Side-chain replacements in a minibinder against a phage tail fiber protein

The starting design is a 63-residue, three-helix minibinder that lays its second and third helices against a helical surface of a tail fiber protein from Caudoviricetes. All structures and binding effects described here come from computational prediction, not measurement.

Target: MSDNYAVIYKGVVESIAMWDGISDWKPEANRTLQRLRDDSPVQVGWTYRSGQFEAPLTPVEMIDVESLRENKLDIIAKACAVAITSGFVSTALGKSYTYPSKVTDQANLTASVVDSLLSKDENWQTPFWCTDSDNVSQYRMHNKDQIQKVGQDAKSFILDTLVKKDQLENQIKVAETREQLNVIVW

Starting binder: SIIRIFEKIYDIMEEKFRKNRSPGREQLLDLYYKVLEAYKNGEIDEETLIEAMDVIIFFFFLL

Backbone model:
């Protein structure tokens, strides 16, 4: 009785041979053999790793994976943009306050920080909009050190958010399967 | 000179603003000009110039 054997070279099924397991036959050098069940779907081009055979992606499946990759990159980029503009936390006033970070808020914060740096008045202060832990939003007075700390915290938050995006994008670019792409989330 | 460096950076920022105008970038360009003039007039030192420009440039290219 002869069985089908996968002839495996560098993790890829190179050929399928029928062999009785007894006859004087050997595969070429650097190949391994794996016996296949009669109902095995394994074909030339399948990969073999850790005792498992996997079908190669079809051209349609490769197109679908590339489409999913492009969609994931877009989702991550949009999530990053939303996160950057949805506010950040600073303890510049001694406890946690949330500060707005819409595009115009970023410019207003920068203007306040710059004004504090240019001022010769040691007692310089500015009202600046922020929200406490009870969700109460109002203008609160910030001195130079406080407004500059808020500016530093905004920059750190934005840089951390951009680094997160970069890390996820790198994972998305090296993912090879739908399952690998699906687990990459914001 | 440090003034020449920041003048070259201003030219880059102004060109980017002309290609993609926004109110936030206009405000930051005005701040940039104000800070550079303050330094040229001796109103602020080099450390203050660099610290102020760092904040302005960061948010300008973010926008």
């Amino acid at each position: 009785m002869s069985d089908n054997y996968a002839v495996i070279y560098k993790g890829v099924v190179e050929s399928i041979a029928m062999w009785d397991g007894i006859s004087d036959w050997k595969p070429e050098a650097n190949r391994t053999l794996q016996r296949l069940r009669d109902d095995s779907p394994v074909q030339v081009g399948w990969t073999y790793r850790s005792g498992q055979f996997e079908a190669p992606l079809t051209p349609v499946e490769m197109i679908d994976v590339e489409s999913l990759r492009e969609n994931k990159l877009d989702i991550i980029a949009k999530a990053c943009a939303v996160a950057i503009t949805s506010g950040f936390v600073s303890t510049a006033l001694g406890k946690s306050y949330t500060y707005p970070s819409k595009v115009t808020d970023q410019a207003n914060l920068t203007a306040s920080v710059v004004d504090s740096l240019l001022s010769k008045d040691e007692n310089w202060q500015t009202p600046f909009w922020c929200t406490d832990s009870d969700n109460v939003s109002q203008y609160r007075m910030h001195n130079k050190d406080q407004i500059q700390k808020v500016g530093q915290d905004a920059k750190s938050f934005i840089l951390d958010t951009l680094v997160k995006k970069d890390q996820l994008e790198n994972q998305i670019k090296v993912a090879e399967t739908r399952e690998q792409l699906n687990v990459i989330v914001w | 000179s440090i003034i020449r460096i920041f003048e070259k950076i201003y030219d880059i920022m102004e060109e980017k603003f002309r290609k993609n105008r926004s109110p936030g970038r206009e405000q930051l360009l005005d701040l940039y000009y104000k800070v550079l003039e303050a330094y040229k007039n001796g109103e602020i030192d080099e450390e203050t110039l660099i610290e102020a420009m760092d904040v302005i440039i960061f948010f300008f290219f973010l926008l």

Replacements are always in the binder, and residues numbered above 63 belong to the target. Binder helix 2 runs from target A107 to L118, with K34 forming a salt bridge to D115. Helix 3 sets F58, F59 and L62 around target I158 and pairs D54 with K155. Each round is compared with the baseline, the best design so far.

1. G24->S + D54->S changes a glycine that grazes target A107 and the aspartate paired with K155. Binding is predicted to weaken greatly, and no reliable pose emerges. Losing the salt bridge may contribute, though neither replacement is isolated.

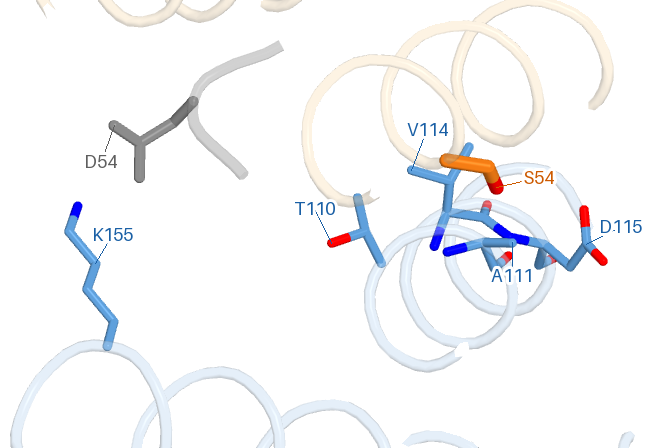
D54->S overlaid on the baseline pose near target T110, V114 and K155, with the old side chain gray, the new one orange and target residues blue. These views use one predicted model apiece and draw its polar contacts as dashes; the text follows the consensus of the predictions, so the two can differ.

2. I50->L + E51->I alters helix 3, where I50 has no lasting target contact and E51 rests on L117. The pair is predicted to strengthen binding and becomes the baseline. I51 still meets L117 and L50 gains no partner, so the contacts do not explain the gain.

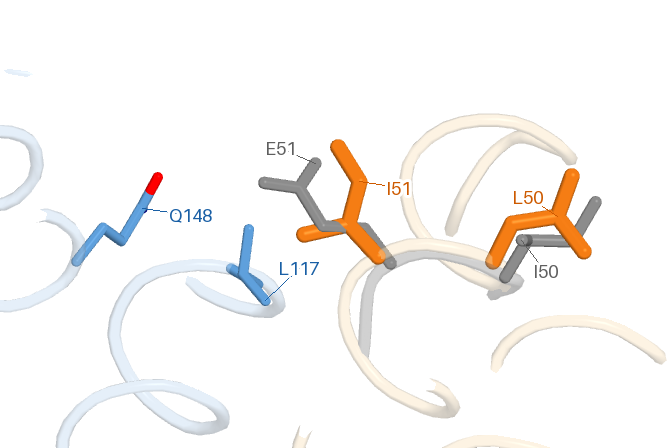
I50->L + E51->I with target L117 and Q148.

3. V35->F + I51->L + D54->Y replaces residues touching target L118, L117 and K155, respectively. The prediction is much weaker binding, without a dependable placement. Two new rings may crowd the interface, and tyrosine cannot supply the negative charge that suits K155.

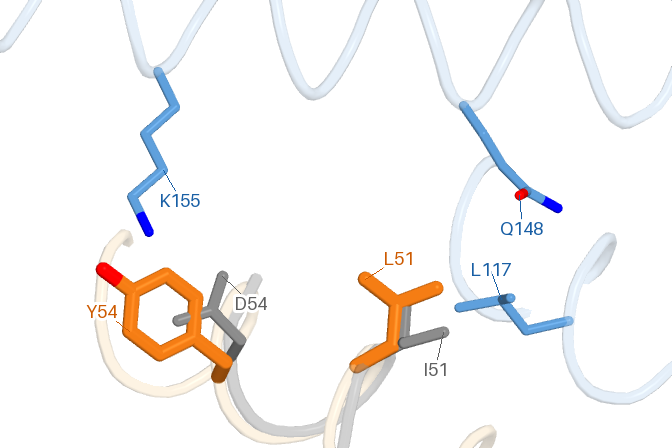
I51->L + D54->Y overlaid on the baseline pose, with target L117, Q148 and K155.

4. G24->S + Q27->K + K34->R changes two neighbors of target A107 and the lysine touching D115 and L118. This is predicted to weaken binding sharply. The pose is too uncertain to show which replacement is responsible.

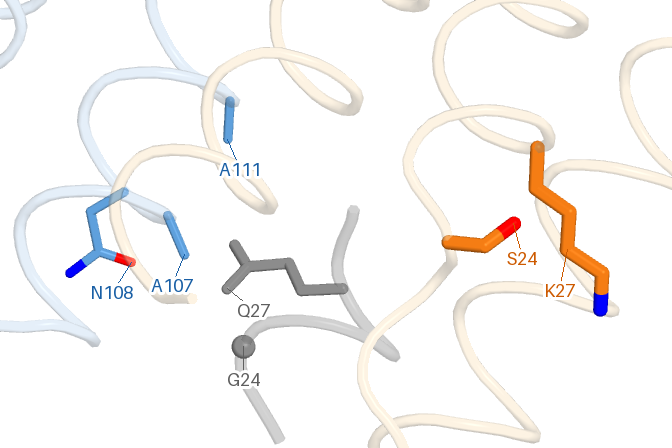
G24->S + Q27->K overlaid on the baseline pose, with target A107, N108 and A111.

5. In Q27->H + E43->F + F59->Y, the old glutamine touches target A107, the loop glutamate brushes K120, and F59 lies against Q106 and I158. Predicted binding weakens greatly, leaving no trustworthy pose. One possibility is that the site around F59 accommodates a hydroxyl poorly.

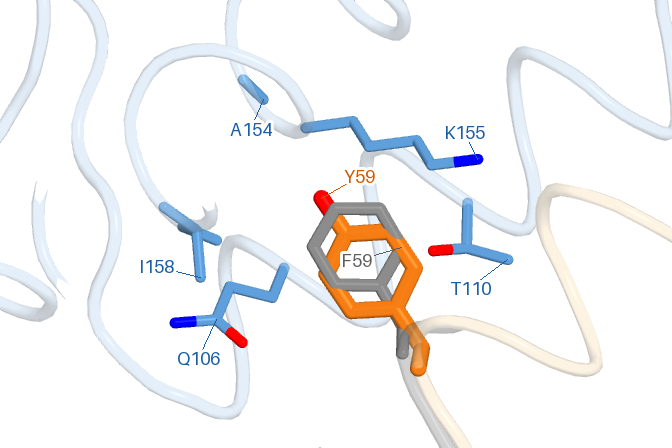
F59->Y with target Q106, T110 and I158.

6. G24->S + A38->K + E47->D involves marginal positions: G24 skims target A107, A38 skims L118, and E47 has no regular partner. Binding is predicted to strengthen, and all three are carried forward. S24 lightly touches V103, T104 and A107, L28 gains A107, and the K34 salt bridge to D115 disappears. K38 now rests against L118, so its long hydrocarbon stem may help by covering that leucine.

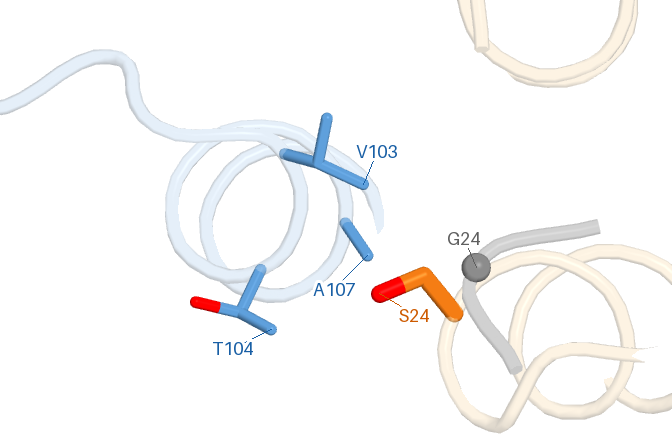
G24->S with target V103, T104 and A107.

7. L28->M + F59->Q replaces the leucine on target A107 and T110 and the ring on Q106 and I158. A large weakening is predicted. M28 keeps the same partners and V55 picks up V113, while Q59 hydrogen-bonds to Q106 and touches T110 but leaves I158. The hydrogen bond probably cannot repay the lost nonpolar contact.

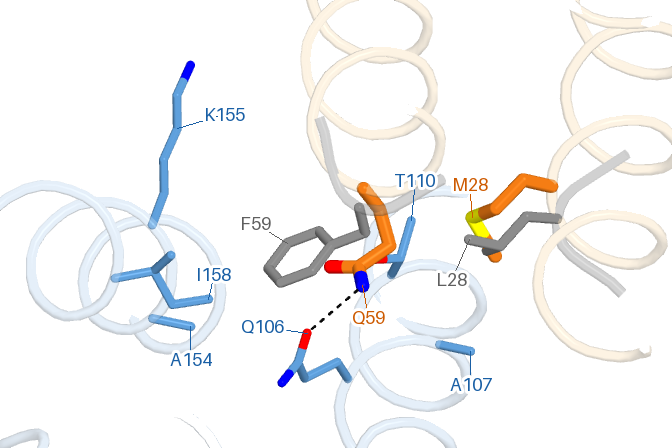
L28->M + F59->Q with target Q106, A107, T110 and I158.

8. Y39->F + I51->E + V55->L changes a tyrosine without a consistent partner and the residues on target L117 and T110. The set is predicted to weaken binding severely. With no reliable placement, the cause remains open.

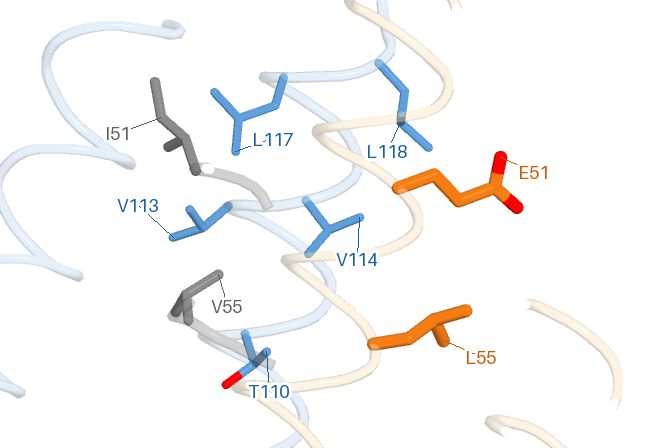
I51->E + V55->L overlaid on the baseline pose, with target T110, V113 and L117.

9. M53->A + V55->L alters a methionine with no stable target contact and the valine on T110. Predicted binding is essentially unchanged, and the baseline stays. A53 remains unengaged, while L55 touches T110 and V113. Leucine appears tolerated here, making it an unlikely sole cause of the loss in round 8.

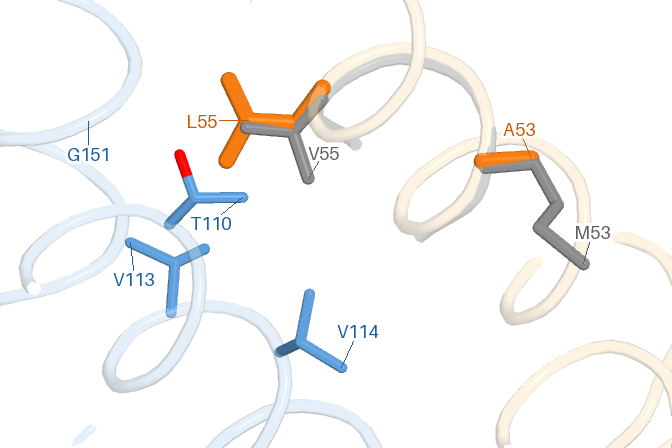
M53->A + V55->L with target T110, V113, V114 and G151.

10. D11->E + T48->I + I51->E combines a helix 1 position outside the interface with two that touch target L117. Binding is predicted to weaken greatly, and the pose is unresolved. Changing both neighbors of L117 together may disturb the fit of helix 3.

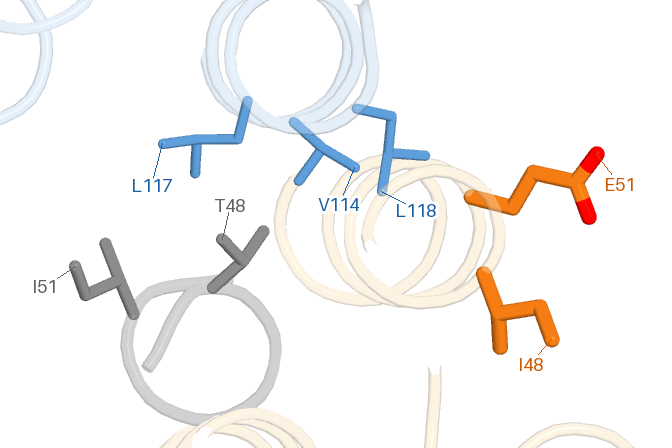
T48->I + I51->E overlaid on the baseline pose, with target V114, L117 and L118.

11. L31->M + T48->S + I56->V affects the leucine spanning target T110, A111 and V114, the threonine on L117 and the isoleucine on V114. Though conservative, these replacements are predicted to weaken binding sharply, with no credible pose. Shortening two side chains and making another more flexible may loosen a close fit.

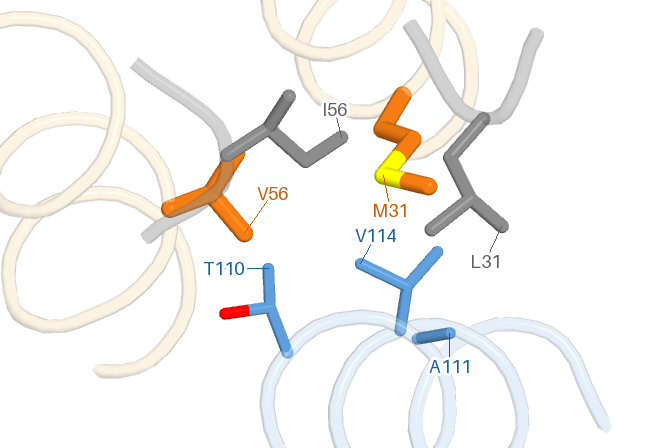
L31->M + I56->V with target T110, A111 and V114.

12. K38->R + F58->N + F59->L changes the lysine on target L118 and two rings: F58 covers K155, I158 and L159, while F59 meets Q106 and I158. Much weaker binding is predicted, and the binder cannot be placed reliably. The smaller side chains probably leave this hydrophobic patch poorly covered.

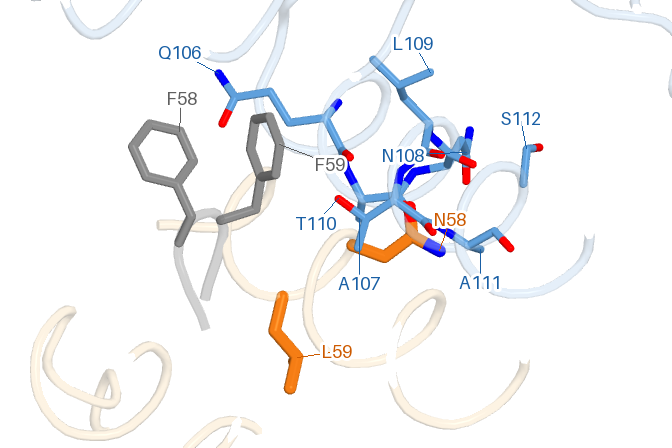
F58->N + F59->L overlaid on the baseline pose, with target Q106 through S112.

13. K38->R + F58->Y + F59->H revisits the same contacts with target L118 and the I158 patch. This too is predicted to weaken binding greatly, with an uncertain pose. More polar rings may be poor substitutes for phenylalanine, although R38 could share the blame.

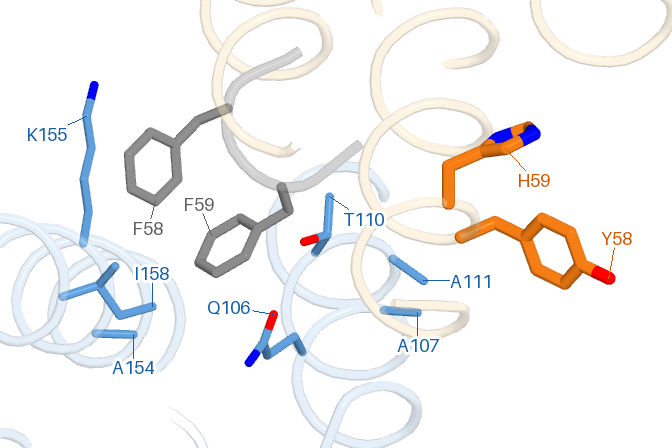
F58->Y + F59->H overlaid on the baseline pose, with target Q106, K155 and I158.

14. F58->W + F59->N changes only the two rings that share target I158. Predicted binding weakens steeply, and no clear pose remains. The loss traces to this pair, perhaps through tryptophan's bulk, asparagine's polarity or both.

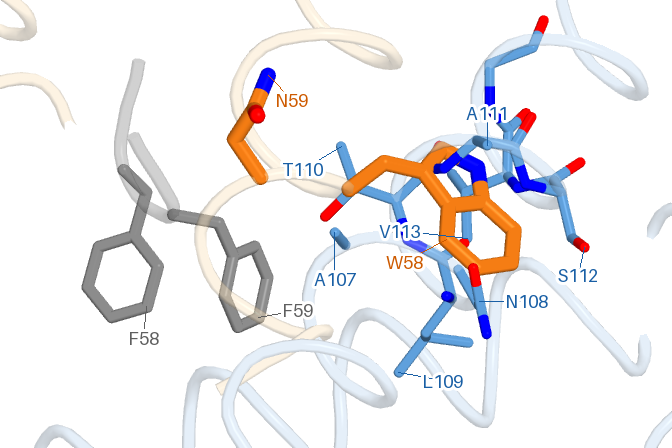
F58->W + F59->N overlaid on the baseline pose, with target A107 through V114.

15. Q27->K + I51->E + L63->Q replaces residues resting on target A107, L117 and V103, respectively. The combination is predicted to strengthen binding and becomes the baseline. E51 and Q63 retain those partners, while K27 hydrogen-bonds to N108. That bond plausibly helps, but K27 and E51 also appear in weakened variants, so context seems to matter.

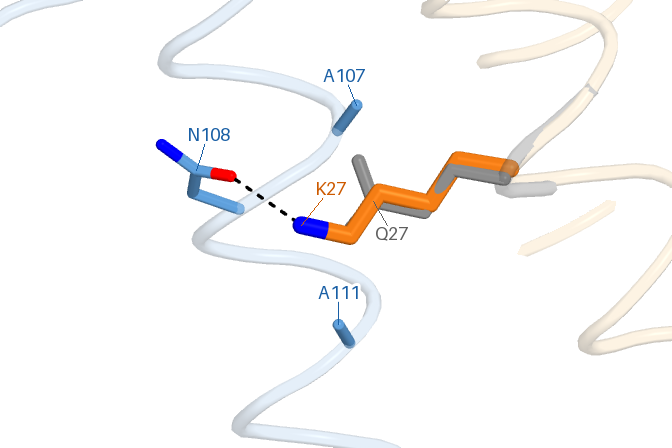
Q27->K with target A107, N108 and A111.

16. I44->V + E51->W + F58->Q alters the loop contact with target L118, a contact with L117, and the ring across K155, I158 and L159. Binding is predicted to weaken greatly. W51 keeps L117, but V44 hardly reaches L118 and Q58 retains only K155. Reduced hydrophobic coverage is the likely cost.

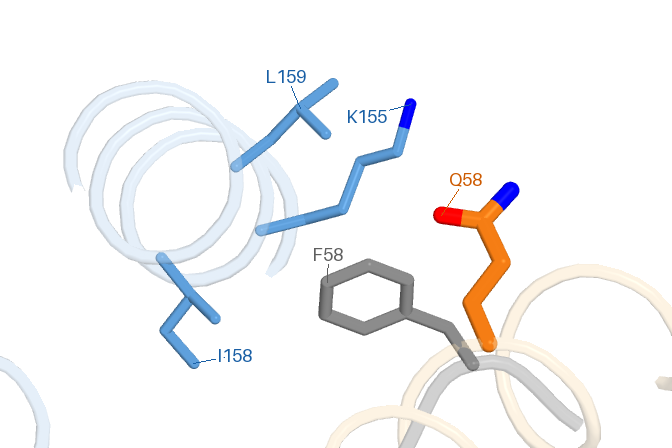
F58->Q with target K155, I158 and L159.

17. K27->L + A52->F changes the lysine bonded to target N108 and an alanine just reaching V114 and L117. The prediction is far weaker binding, with no settled placement. Leucine cannot make the hydrogen bond, and phenylalanine may not fit the alanine's space.

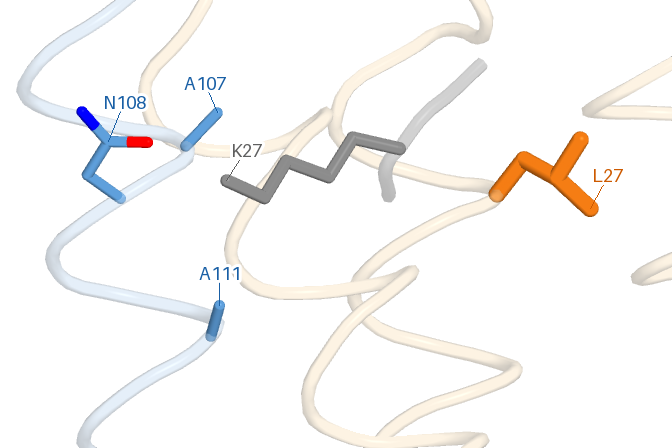
K27->L overlaid on the baseline pose, with target A107, N108 and A111.

18. V55->L + F58->L + F59->Q replaces the valine on target T110 and both rings on the I158 patch. Together they are predicted to weaken binding severely. L55 adds V113 and L62 gains I84, but L58 keeps only K155 and Q59 only Q106. Their withdrawal from I158 and L159 probably outweighs the additions.

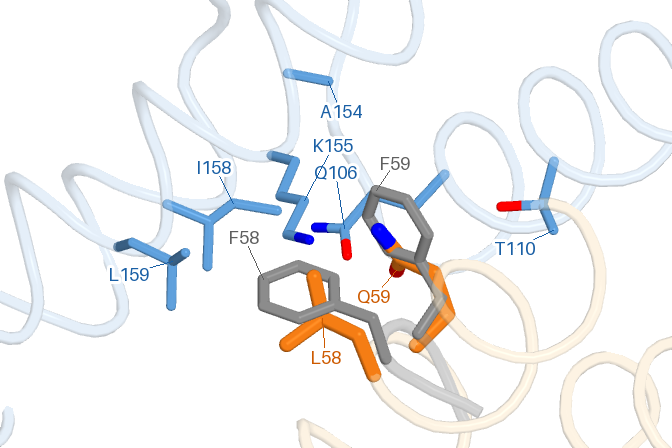
F58->L + F59->Q with target Q106, K155, I158 and L159.

The best design comes from round 15 and is predicted to bind far more strongly than the start. It carries G24->S + Q27->K + A38->K + E47->D + I50->L + L63->Q, with position 51 back at glutamate.

Final binder: SIIRIFEKIYDIMEEKFRKNRSPSREKLLDLYYKVLEKYKNGEIDEDTLLEAMDVIIFFFFLQ

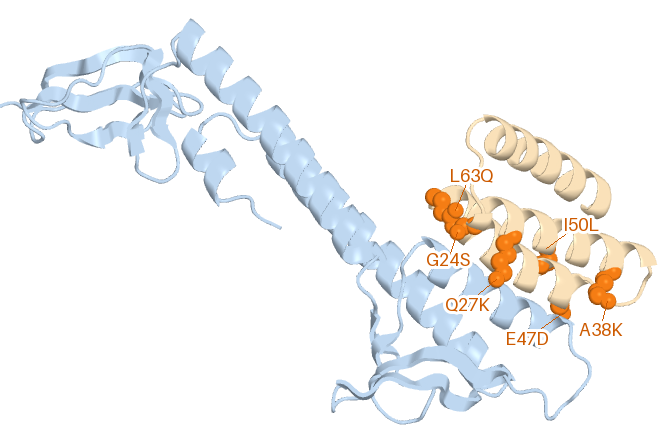
The final complex, with the target pale blue, the binder pale orange and side chains that differ from the start as orange spheres.

Against this target, the predictions favor a closely fitted hydrophobic face with polar partners at its edges. Phenylalanines at binder positions 58 and 59, supported by L62, cover the patch around target I158 and L159. Every variant that changes either ring is predicted to bind much more weakly, although none is a single replacement. Aliphatic L28, L31, V55 and I56 cover the stretch from target A107 to V114. V35, I44 and the lysines at 34 and 38 surround target L118, while T48 and position 51, either glutamate or isoleucine, meet L117.

Among polar contacts, the predictions favor D54 opposite target K155 and, in the final combination, K27 opposite N108, whereas the salt bridge to D115 appears dispensable. They argue against polar or smaller residues at 58 and 59, even for a new hydrogen bond. More tentatively, they discourage removing the charge at 54, trimming 44 or 56, and putting bulky rings at 35 or 52.